# Fitting an antibody to a Microbacteriaceae response regulator

The starting design is an antibody Fv, a pair of heavy and light variable domains, modelled against the strands and adjoining loops of a response regulator from Microbacteriaceae. All structures and changes in binding described here come from computation, not experiment.

Target sequence: MSTQTNYTVKLTDGPLEGKTISAPLTDQGSPKPTVDVPSGTAGKVYRYARTTGEEYDDSGAPSAVDYRFLEAVFTTGSDQP

Starting design: VH: QVQLVQSGAEVKKPGSSVKVSCKASGGSIKDLEISWVRQAPGQGLEWMGWIEPYLDVTNYAQKFQGRVIITADESSNTAYMELNSLKSEDTAVYYCAKEQEEEYSSTPTSAYGGLDIWGQGTMVTVSS VL: DIVLTQTPLSLPVSLGDQASISCRSSQSLVSRRGESVLHWYLQKPGQSPKLLIYKASNRYSGVPDRFSGSGSGTDFTLKISRVEAEDLGVYFCSQNINVFSSTFGAGTKLELK

Folding the sequences together gives this model.
Amino acid sequence: MSTQTNYTVKLTDGPLEGKTISAPLTDQGSPKPTVDVPSGTAGKVYRYARTTGEEYDDSGAPSAVDYRFLEAVFTTGSDQP
Amino acid sequence: QVQLVQSGAEVKKPGSSVKVSCKASGGSIKDLEISWVRQAPGQGLEWMGWIEPYLDVTNYAQKFQGRVIITADESSNTAYMELNSLKSEDTAVYYCAKEQEEEYSSTPTSAYGGLDIWGQGTMVTVSS
Amino acid sequence: DIVLTQTPLSLPVSLGDQASISCRSSQSLVSRRGESVLHWYLQKPGQSPKLLIYKASNRYSGVPDRFSGSGSGTDFTLKISRVEAEDLGVYFCSQNINVFSSTFGAGTKLELK
Repeated sequence: MSTQTNYTVKLTDGPLEGKTISAPLTDQGSPKPTVDVPSGTAGKVYRYARTTGEEYDDSGAPSAVDYRFLEAVFTTGSDQP
Repeated sequence: QVQLVQSGAEVKKPGSSVKVSCKASGGSIKDLEISWVRQAPGQGLEWMGWIEPYLDVTNYAQKFQGRVIITADESSNTAYMELNSLKSEDTAVYYCAKEQEEEYSSTPTSAYGGLDIWGQGTMVTVSS
Repeated sequence: DIVLTQTPLSLPVSLGDQASISCRSSQSLVSRRGESVLHWYLQKPGQSPKLLIYKASNRYSGVPDRFSGSGSGTDFTLKISRVEAEDLGVYFCSQNINVFSSTFGAGTKLELK
């Protein structure tokens, strides 16, 4: 029995091209529409947006999803992408 | 305030390599984004590359791709720029500089800052 | 690469003059947040460059208010309302709209007539 709660975020371009991170699926079991990757600079994130490139595990759950660079932003913590 | 202090001047022969150091004080190198910029005598500024040490990412200007290696070492709080296969055209002052941290805003803002703190520069002379 | 074209390349002035320096970009420098990602530097003789203006119009800390930046998109201007001796040197514009790369203009030398 597999309880997949995390998937691989594949960063396909931009400043973090080639990096991967682990992220939890949403409550509905889907990949997040956007992800924010914290930088070393306080308050700065690299924001990436989901694309159509997806991989699935044996149970059919998303295991990896491609993301493309959107922007670098200083957030307020409650900012919606 | 962060300060950046660079290694001393170097005289090199064509075909050799140089490694310039940039020591940070007043802050941790891992919290900084460091660019390397050079200036040939009497010429303008030329961006070479950038490092974000926290995420361990680099990017280089196309002109230097394959010849430049930019690194950072947290234990010595120092960034490095190594330029290989030196030519006489590489005679220049080499600067390290950090990207500014933007002050707090009540709304999200673009995180694309200027270079606010610069090292003193390192003269590299390439001659036979 | 995004090309920044500065004019003039040399600007002879008398002390007390107003000075105006142009920077034109080959591509729009407007971020997704609507800010123009164009910065201005002064390099005085024998010194490292110093940041004057960031994101087109914001004065960096400690920069006198006689310096002002304006413009958006592709056309930018740096103005000095009353030139002082300490303002002499070479002015550079730069952009980093792609975050992980940057280019500089060729510079404008502000010098005495």

Numbering runs sequentially along each chain, without an antibody numbering scheme.

CDR-H3 lies along a target strand, where heavy Thr109 and Ala111 form backbone hydrogen bonds with target Phe74 and Ala72. Heavy Glu33 and Glu99 make salt bridges with target Lys44, while CDR-H2 covers target Leu16, Lys19, Ser39 and Gly40. In the light chain, CDR-L1 meets target Glu71 and CDR-L3 rests on target Gly14 and Pro15.

## Around the target's glycine-containing loops

What happens when heavy D31S, heavy E52D and light F100V come together? Heavy Asp31 grazes target Gly40 and Thr41, heavy Glu52 hydrogen-bonds to the Gly40 backbone, and light Phe100 covers target Gly14 and Pro15.

Result: The candidate ranks better, and all three substitutions carry forward. Heavy Ser31 stays peripheral and heavy Asp52 gives up the hydrogen bond. Light Val100 keeps the loop contact, while light Val99 now reaches target Phe69. Smaller side chains may ease the fit, though none can be credited individually.

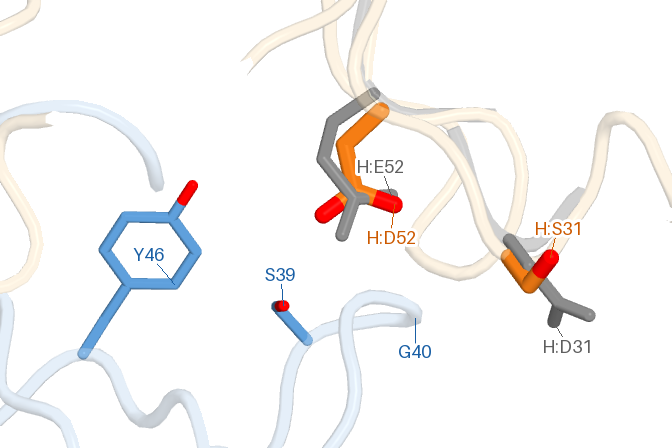
Heavy E52D and D31S near target Ser39, Gly40 and Tyr46, with old side chains gray, new ones orange and target residues blue. The close-ups each come from a single predicted structure, whose polar contacts are dashed; the discussion ignores those that don't recur across predictions.

How do heavy K30Q, N59L and T109W fare? Heavy Lys30 brushes target Gly40, heavy Asn59 skims target Gly14 and Pro15, and heavy Thr109 pairs with the backbone of target Phe74.

Result: This combination scores far below the best design so far. Heavy Trp109 keeps the backbone bond and adds packing against Phe74, and heavy Asp52 bonds to Gly40. Heavy Gln30 remains marginal, while heavy Leu59 has no lasting contact. These contacts do not explain so large a drop.

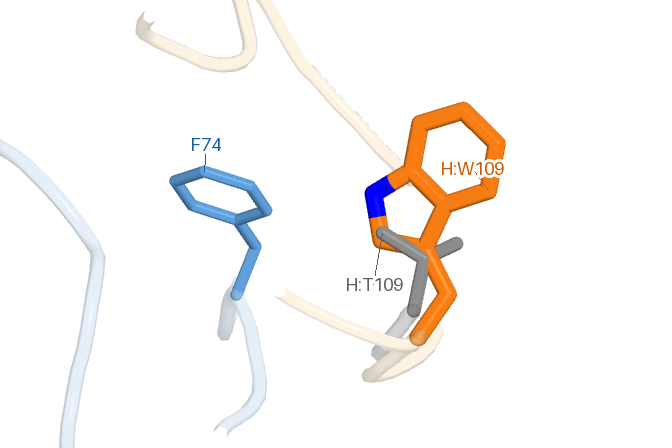
Heavy T109W beside target Phe74.

What does light V100D do alone? The valine sits against target Gly14 and Pro15.

Result: Predicted binding is reduced. The aspartate makes no sustained contact. Phenylalanine and valine both cover this patch, so it probably suits a nonpolar partner and offers a carboxylate little in return for shedding water.

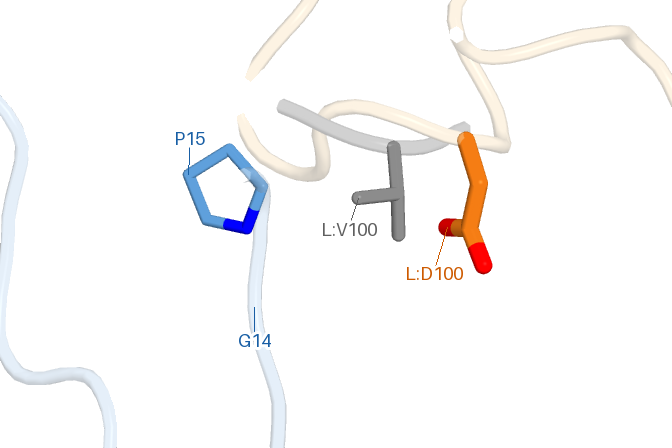
Light V100D beside target Gly14 and Pro15.

What follows from heavy E33H, D52Q and E102I? Heavy Glu33 hydrogen-bonds to target Ser39, Thr41 and Tyr46 and pairs with target Lys44. Heavy Asp52 lightly touches target Ser39, Gly40 and Tyr46, and heavy Glu102 leans on target Phe74.

Result: The candidate ranks far worse. It cannot be placed reliably on the target, so its contacts are unknown and no single substitution can be blamed.

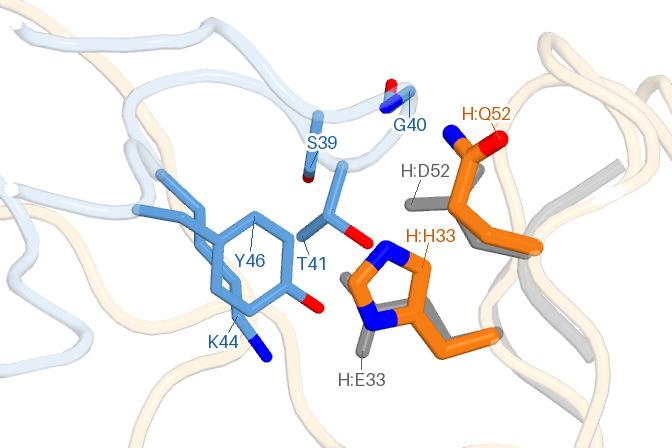
Heavy E33H and D52Q, overlaid on the earlier design's pose, with target Ser39, Gly40, Thr41, Lys44 and Tyr46.

## Target Phe74 and the surface around Tyr46

How does heavy D52Q behave alongside heavy E102L and P108Y? Heavy Asp52 sits loosely by target Ser39, Gly40 and Tyr46, heavy Glu102 meets target Phe74, and heavy Pro108 rests on target Asp79.

Result: The predicted effect is strongly negative. Yet heavy Gln52 bonds to the Ser39 backbone and contacts Tyr46, heavy Leu102 retains Phe74, and heavy Tyr108 spreads across target Phe74, Thr75 and Asp79. Losing proline's rigidity or crowding heavy position 52 might outweigh the added contacts.

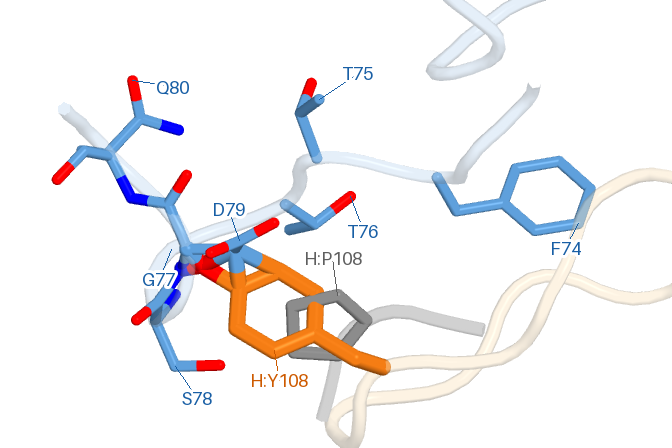
Heavy P108Y along the target segment from Phe74 to Gln80.

What about heavy E102A by itself? The glutamate lies against target Phe74.

Result: Predicted binding is essentially unchanged, and the substitution is not adopted here. Alanine still reaches the ring, suggesting that this contact needs neither charge nor a long side chain.

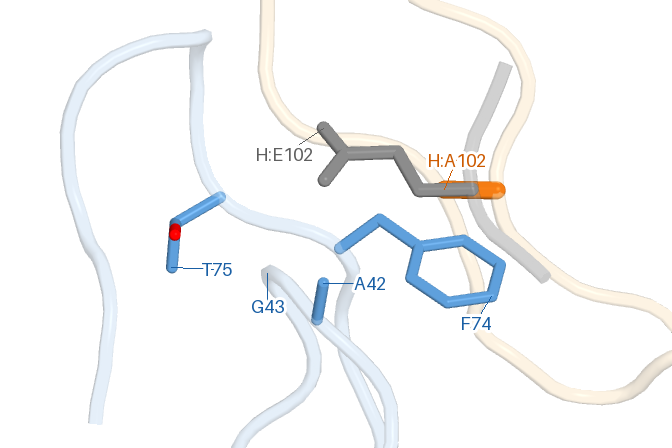
Heavy E102A with target Ala42, Gly43, Phe74 and Thr75.

Where do heavy L32N, L55Y and P108N leave the design? Heavy Leu32 has no regular target partner, heavy Leu55 nestles among target Leu16, Ser39 and Tyr46, and heavy Pro108 touches target Asp79.

Result: It ranks much lower. Heavy Tyr55 keeps Leu16 but trades Ser39 and Tyr46 for target Val37 and Pro38, adding hydrogen bonds. Heavy Asn108 exchanges Asp79 for a backbone bond to target Phe74, and heavy Tyr54 and light Arg33 lose some packing. The larger ring or altered loop shapes may disturb the fit.

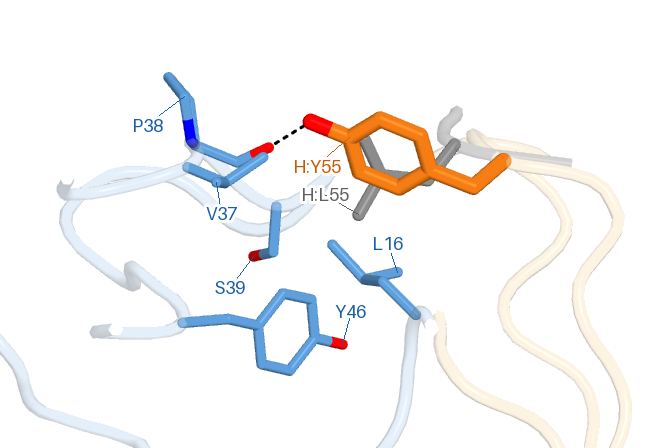
Heavy L55Y among target Leu16, Val37, Pro38, Ser39 and Tyr46.

What is the effect of heavy E33L, heavy E102Y and light V100T? Heavy Glu33 holds its polar network around target Lys44, heavy Glu102 contacts target Phe74, and light Val100 covers target Gly14 and Pro15.

Result: The candidate scores far below the best design so far. No dependable model of the complex emerges, leaving the cause unresolved.

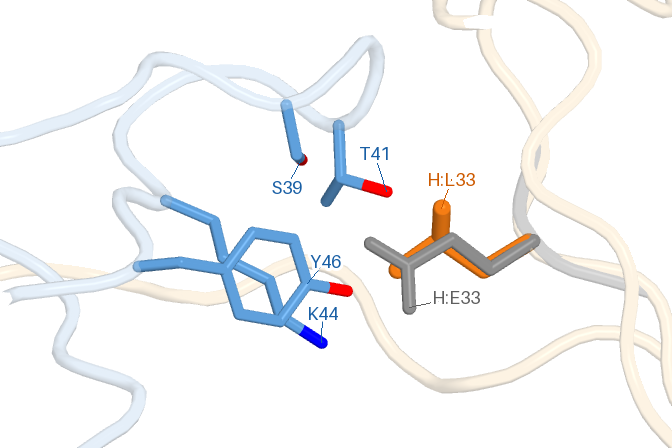
Heavy E33L, superimposed on the earlier design's pose, with target Ser39, Thr41, Lys44 and Tyr46.

## The interface rim and target Lys44

Does heavy S31F alter the ranking? The serine only skirts target Gly40 and Thr41.

Result: The candidate ranks about level, so serine stays. Phenylalanine settles against Gly40, but a contact at this edge probably buries too little surface to matter.

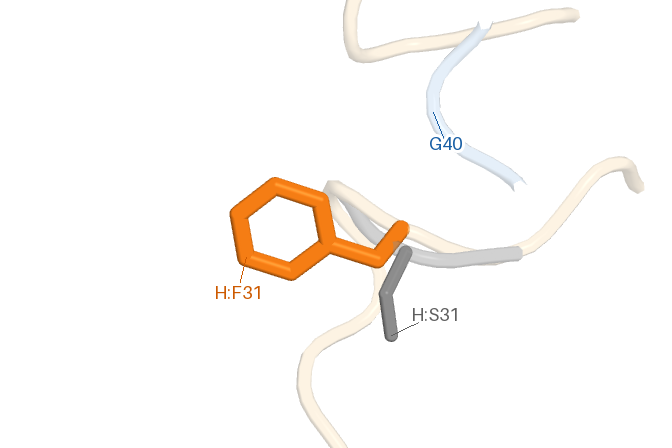
Heavy S31F next to target Gly40.

What comes of combining heavy E102A, heavy Y104E and light V99G? Heavy Glu102 touches target Phe74, heavy Tyr104 has no persistent contact, and light Val99 presses against target Pro15 and Phe69.

Result: Predicted binding is improved, making this the best design so far. Heavy Ala102 retains Phe74, heavy Glu104 stays free of the target, and light Gly99 just brushes Pro15. Light Arg32 gains a hydrogen bond to the backbone of target Leu70. Since heavy E102A was neutral alone, the benefit probably involves the other substitutions, perhaps by letting the light chain settle.

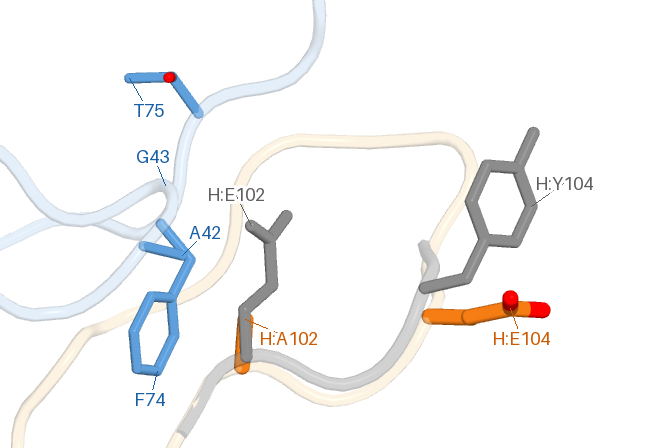
Heavy E102A and Y104E with target Ala42, Gly43, Phe74 and Thr75.

How does heavy E101M compare? The glutamate makes only glancing contact with target Thr41 and Phe74.

Result: The predicted effect is roughly neutral, and glutamate is retained. Methionine engages the same residues just as loosely, so charge here seems to matter little.

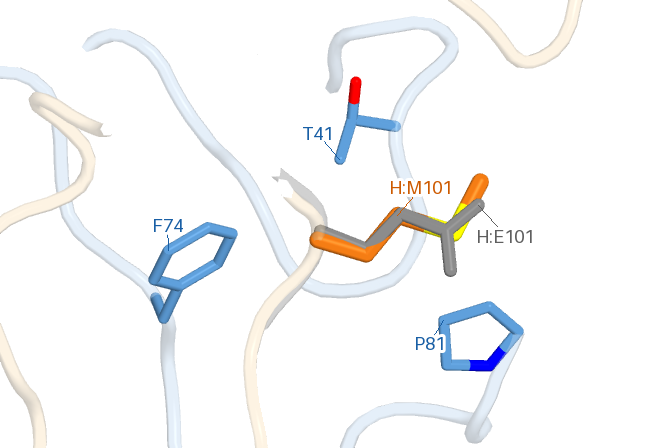
Heavy E101M near target Thr41, Phe74 and Pro81.

What does heavy E33V do? In the best design so far, the glutamate hydrogen-bonds to target Ser39 and Tyr46 and forms a salt bridge with target Lys44.

Result: The candidate ranks higher and is carried forward. Valine merely grazes target Ser39 and Thr41, while heavy Trp50 shifts from Tyr46 to target Pro15. With heavy Glu99 already pairing with Lys44, a second carboxylate may cost more to bury than its bonds return. Histidine and leucine appeared here in much lower-ranked candidates, which could reflect their size or their companion substitutions.

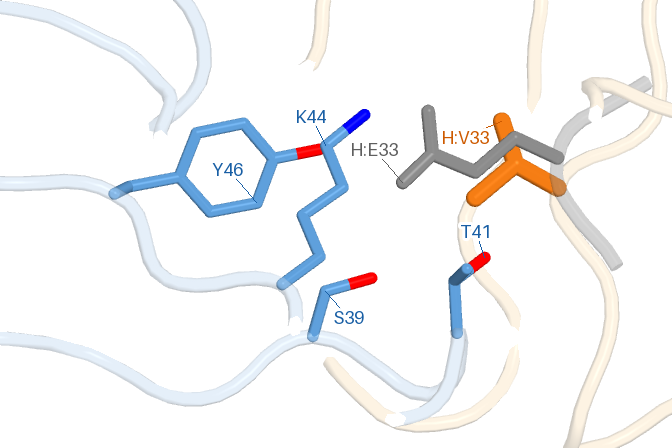
Heavy E33V with target Ser39, Thr41, Lys44 and Tyr46.

## The strand around target Ala72 and the Pro15 loop

What happens with heavy V57Y, S105F and Y112W? Heavy Val57 contacts target Leu16 and Lys19, and heavy Ser105 skims target Thr76. Heavy Tyr112 lies over target Glu71 and Ala72, hydrogen-bonding to the latter's backbone.

Result: Predicted binding is greatly reduced. Heavy Tyr57 adds contacts with target Pro15 and Glu17, while heavy Phe105 stays marginal. Heavy Trp112 reaches target Pro15, Tyr46 and Phe69 but lacks the Ala72 hydrogen bond, and heavy Ala111 loses its backbone bond to target Lys44. Added bulk plausibly disrupts these bonds, although no substitution is tested separately.

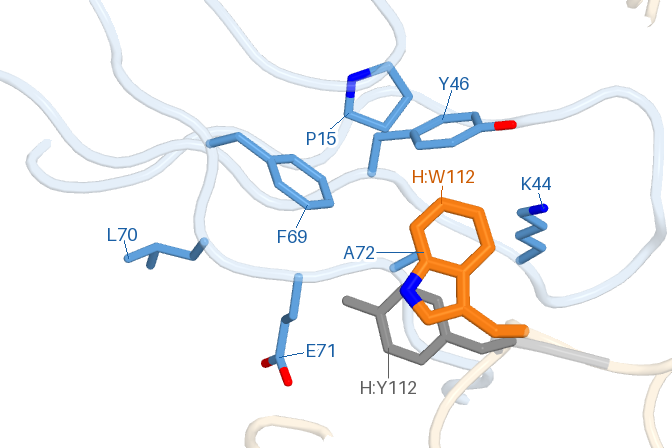
Heavy Y112W among target Pro15, Lys44, Tyr46, Phe69 and Ala72.

How does heavy T107L fare? The threonine has slight contact with target Thr76.

Result: It scores about the same as the best design so far and is not kept. Leucine covers target Phe74, Thr75 and Thr76, and heavy Glu99 gains a hydrogen bond to target Thr41. This stretch may be too exposed to reward extra packing.

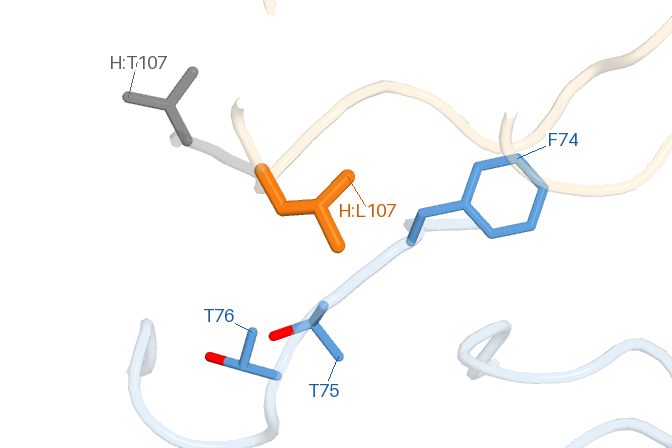
Heavy T107L beside target Phe74, Thr75 and Thr76.

What follows from light G99P? The glycine scarcely reaches target Pro15.

Result: The candidate ranks lower. Proline contacts target Pro15 and Phe69, as valine did, but heavy Ala111 loses its bond to target Lys44 and light Val100 slips off target Gly14. Glycine's small size or backbone freedom may accommodate those interactions better.

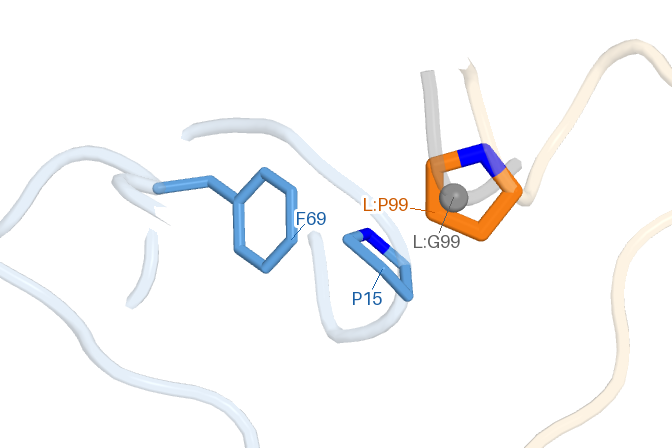
Light G99P with target Pro15 and Phe69.

What does light R33G change? The arginine forms a salt bridge with target Glu71 and lies against target Val73, close to the like charge of target Arg47.

Result: The predicted effect is negative, so arginine stays. Glycine retains only a faint contact with Glu71. The salt bridge and packing appear to outweigh any repulsion from Arg47.

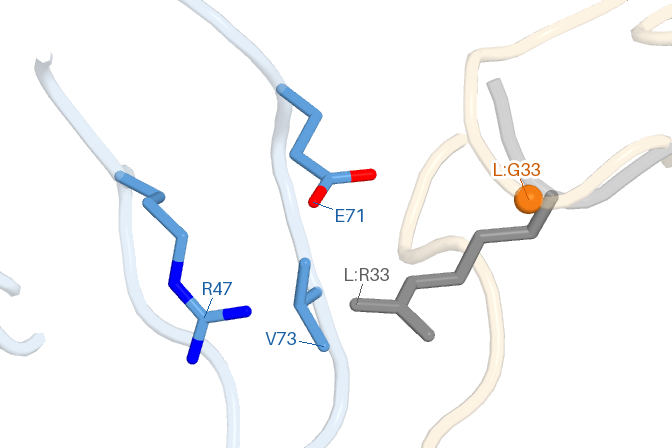
Light R33G near target Arg47, Glu71 and Val73.

## What the target wants from a binder

The best design overall carries heavy D31S, E33V, E52D, E102A and Y104E with light V99G and F100V. It ranks far better than the start, and its interface is predicted with confidence.

Final design: VH: QVQLVQSGAEVKKPGSSVKVSCKASGGSIKSLVISWVRQAPGQGLEWMGWIDPYLDVTNYAQKFQGRVIITADESSNTAYMELNSLKSEDTAVYYCAKEQEAEESSTPTSAYGGLDIWGQGTMVTVSS VL: DIVLTQTPLSLPVSLGDQASISCRSSQSLVSRRGESVLHWYLQKPGQSPKLLIYKASNRYSGVPDRFSGSGSGTDFTLKISRVEAEDLGVYFCSQNINGVSSTFGAGTKLELK

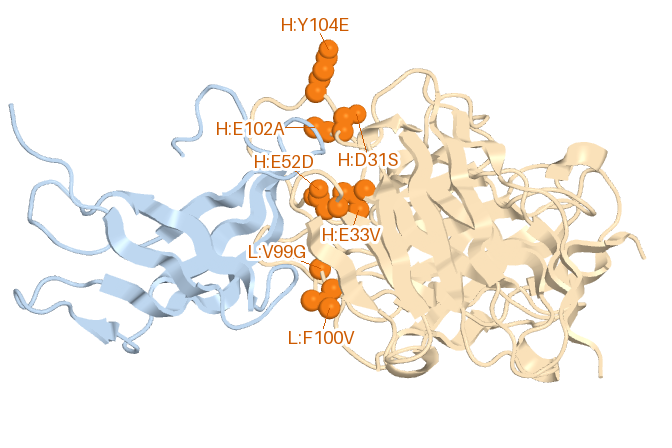
The whole final complex, with the target pale blue, the binder pale orange and side chains that differ from the start as orange spheres.

The predictions favor a CDR-H3 that follows the target strand, with heavy Thr109, Ala111 and Tyr112 hydrogen-bonding to its backbone at Phe74 and Ala72. Salt bridges flank this core: heavy Glu99 with target Lys44, and light Arg33 with target Glu71. Heavy Leu55 and Val57 supply aliphatic packing around target Leu16. Support for keeping these two, heavy Pro108, Thr109 and Tyr112 comes only from combined substitutions, while heavy Glu99 and Ala111 are untested.

Nearby, the predictions favor compact residues: valine at heavy 33, a nonpolar side chain such as valine at light 100, glycine at light 99 and, less certainly, aspartate at heavy 52. Alanine suffices at heavy 102, and larger or greasier side chains bring no clear gain at heavy 31, 101 or 107.

They disfavor aspartate at light 100, proline at light 99, removing light Arg33, and combinations that put larger aromatic rings along the paired strand. On this target, extra contacts alone are a poor guide to predicted binding.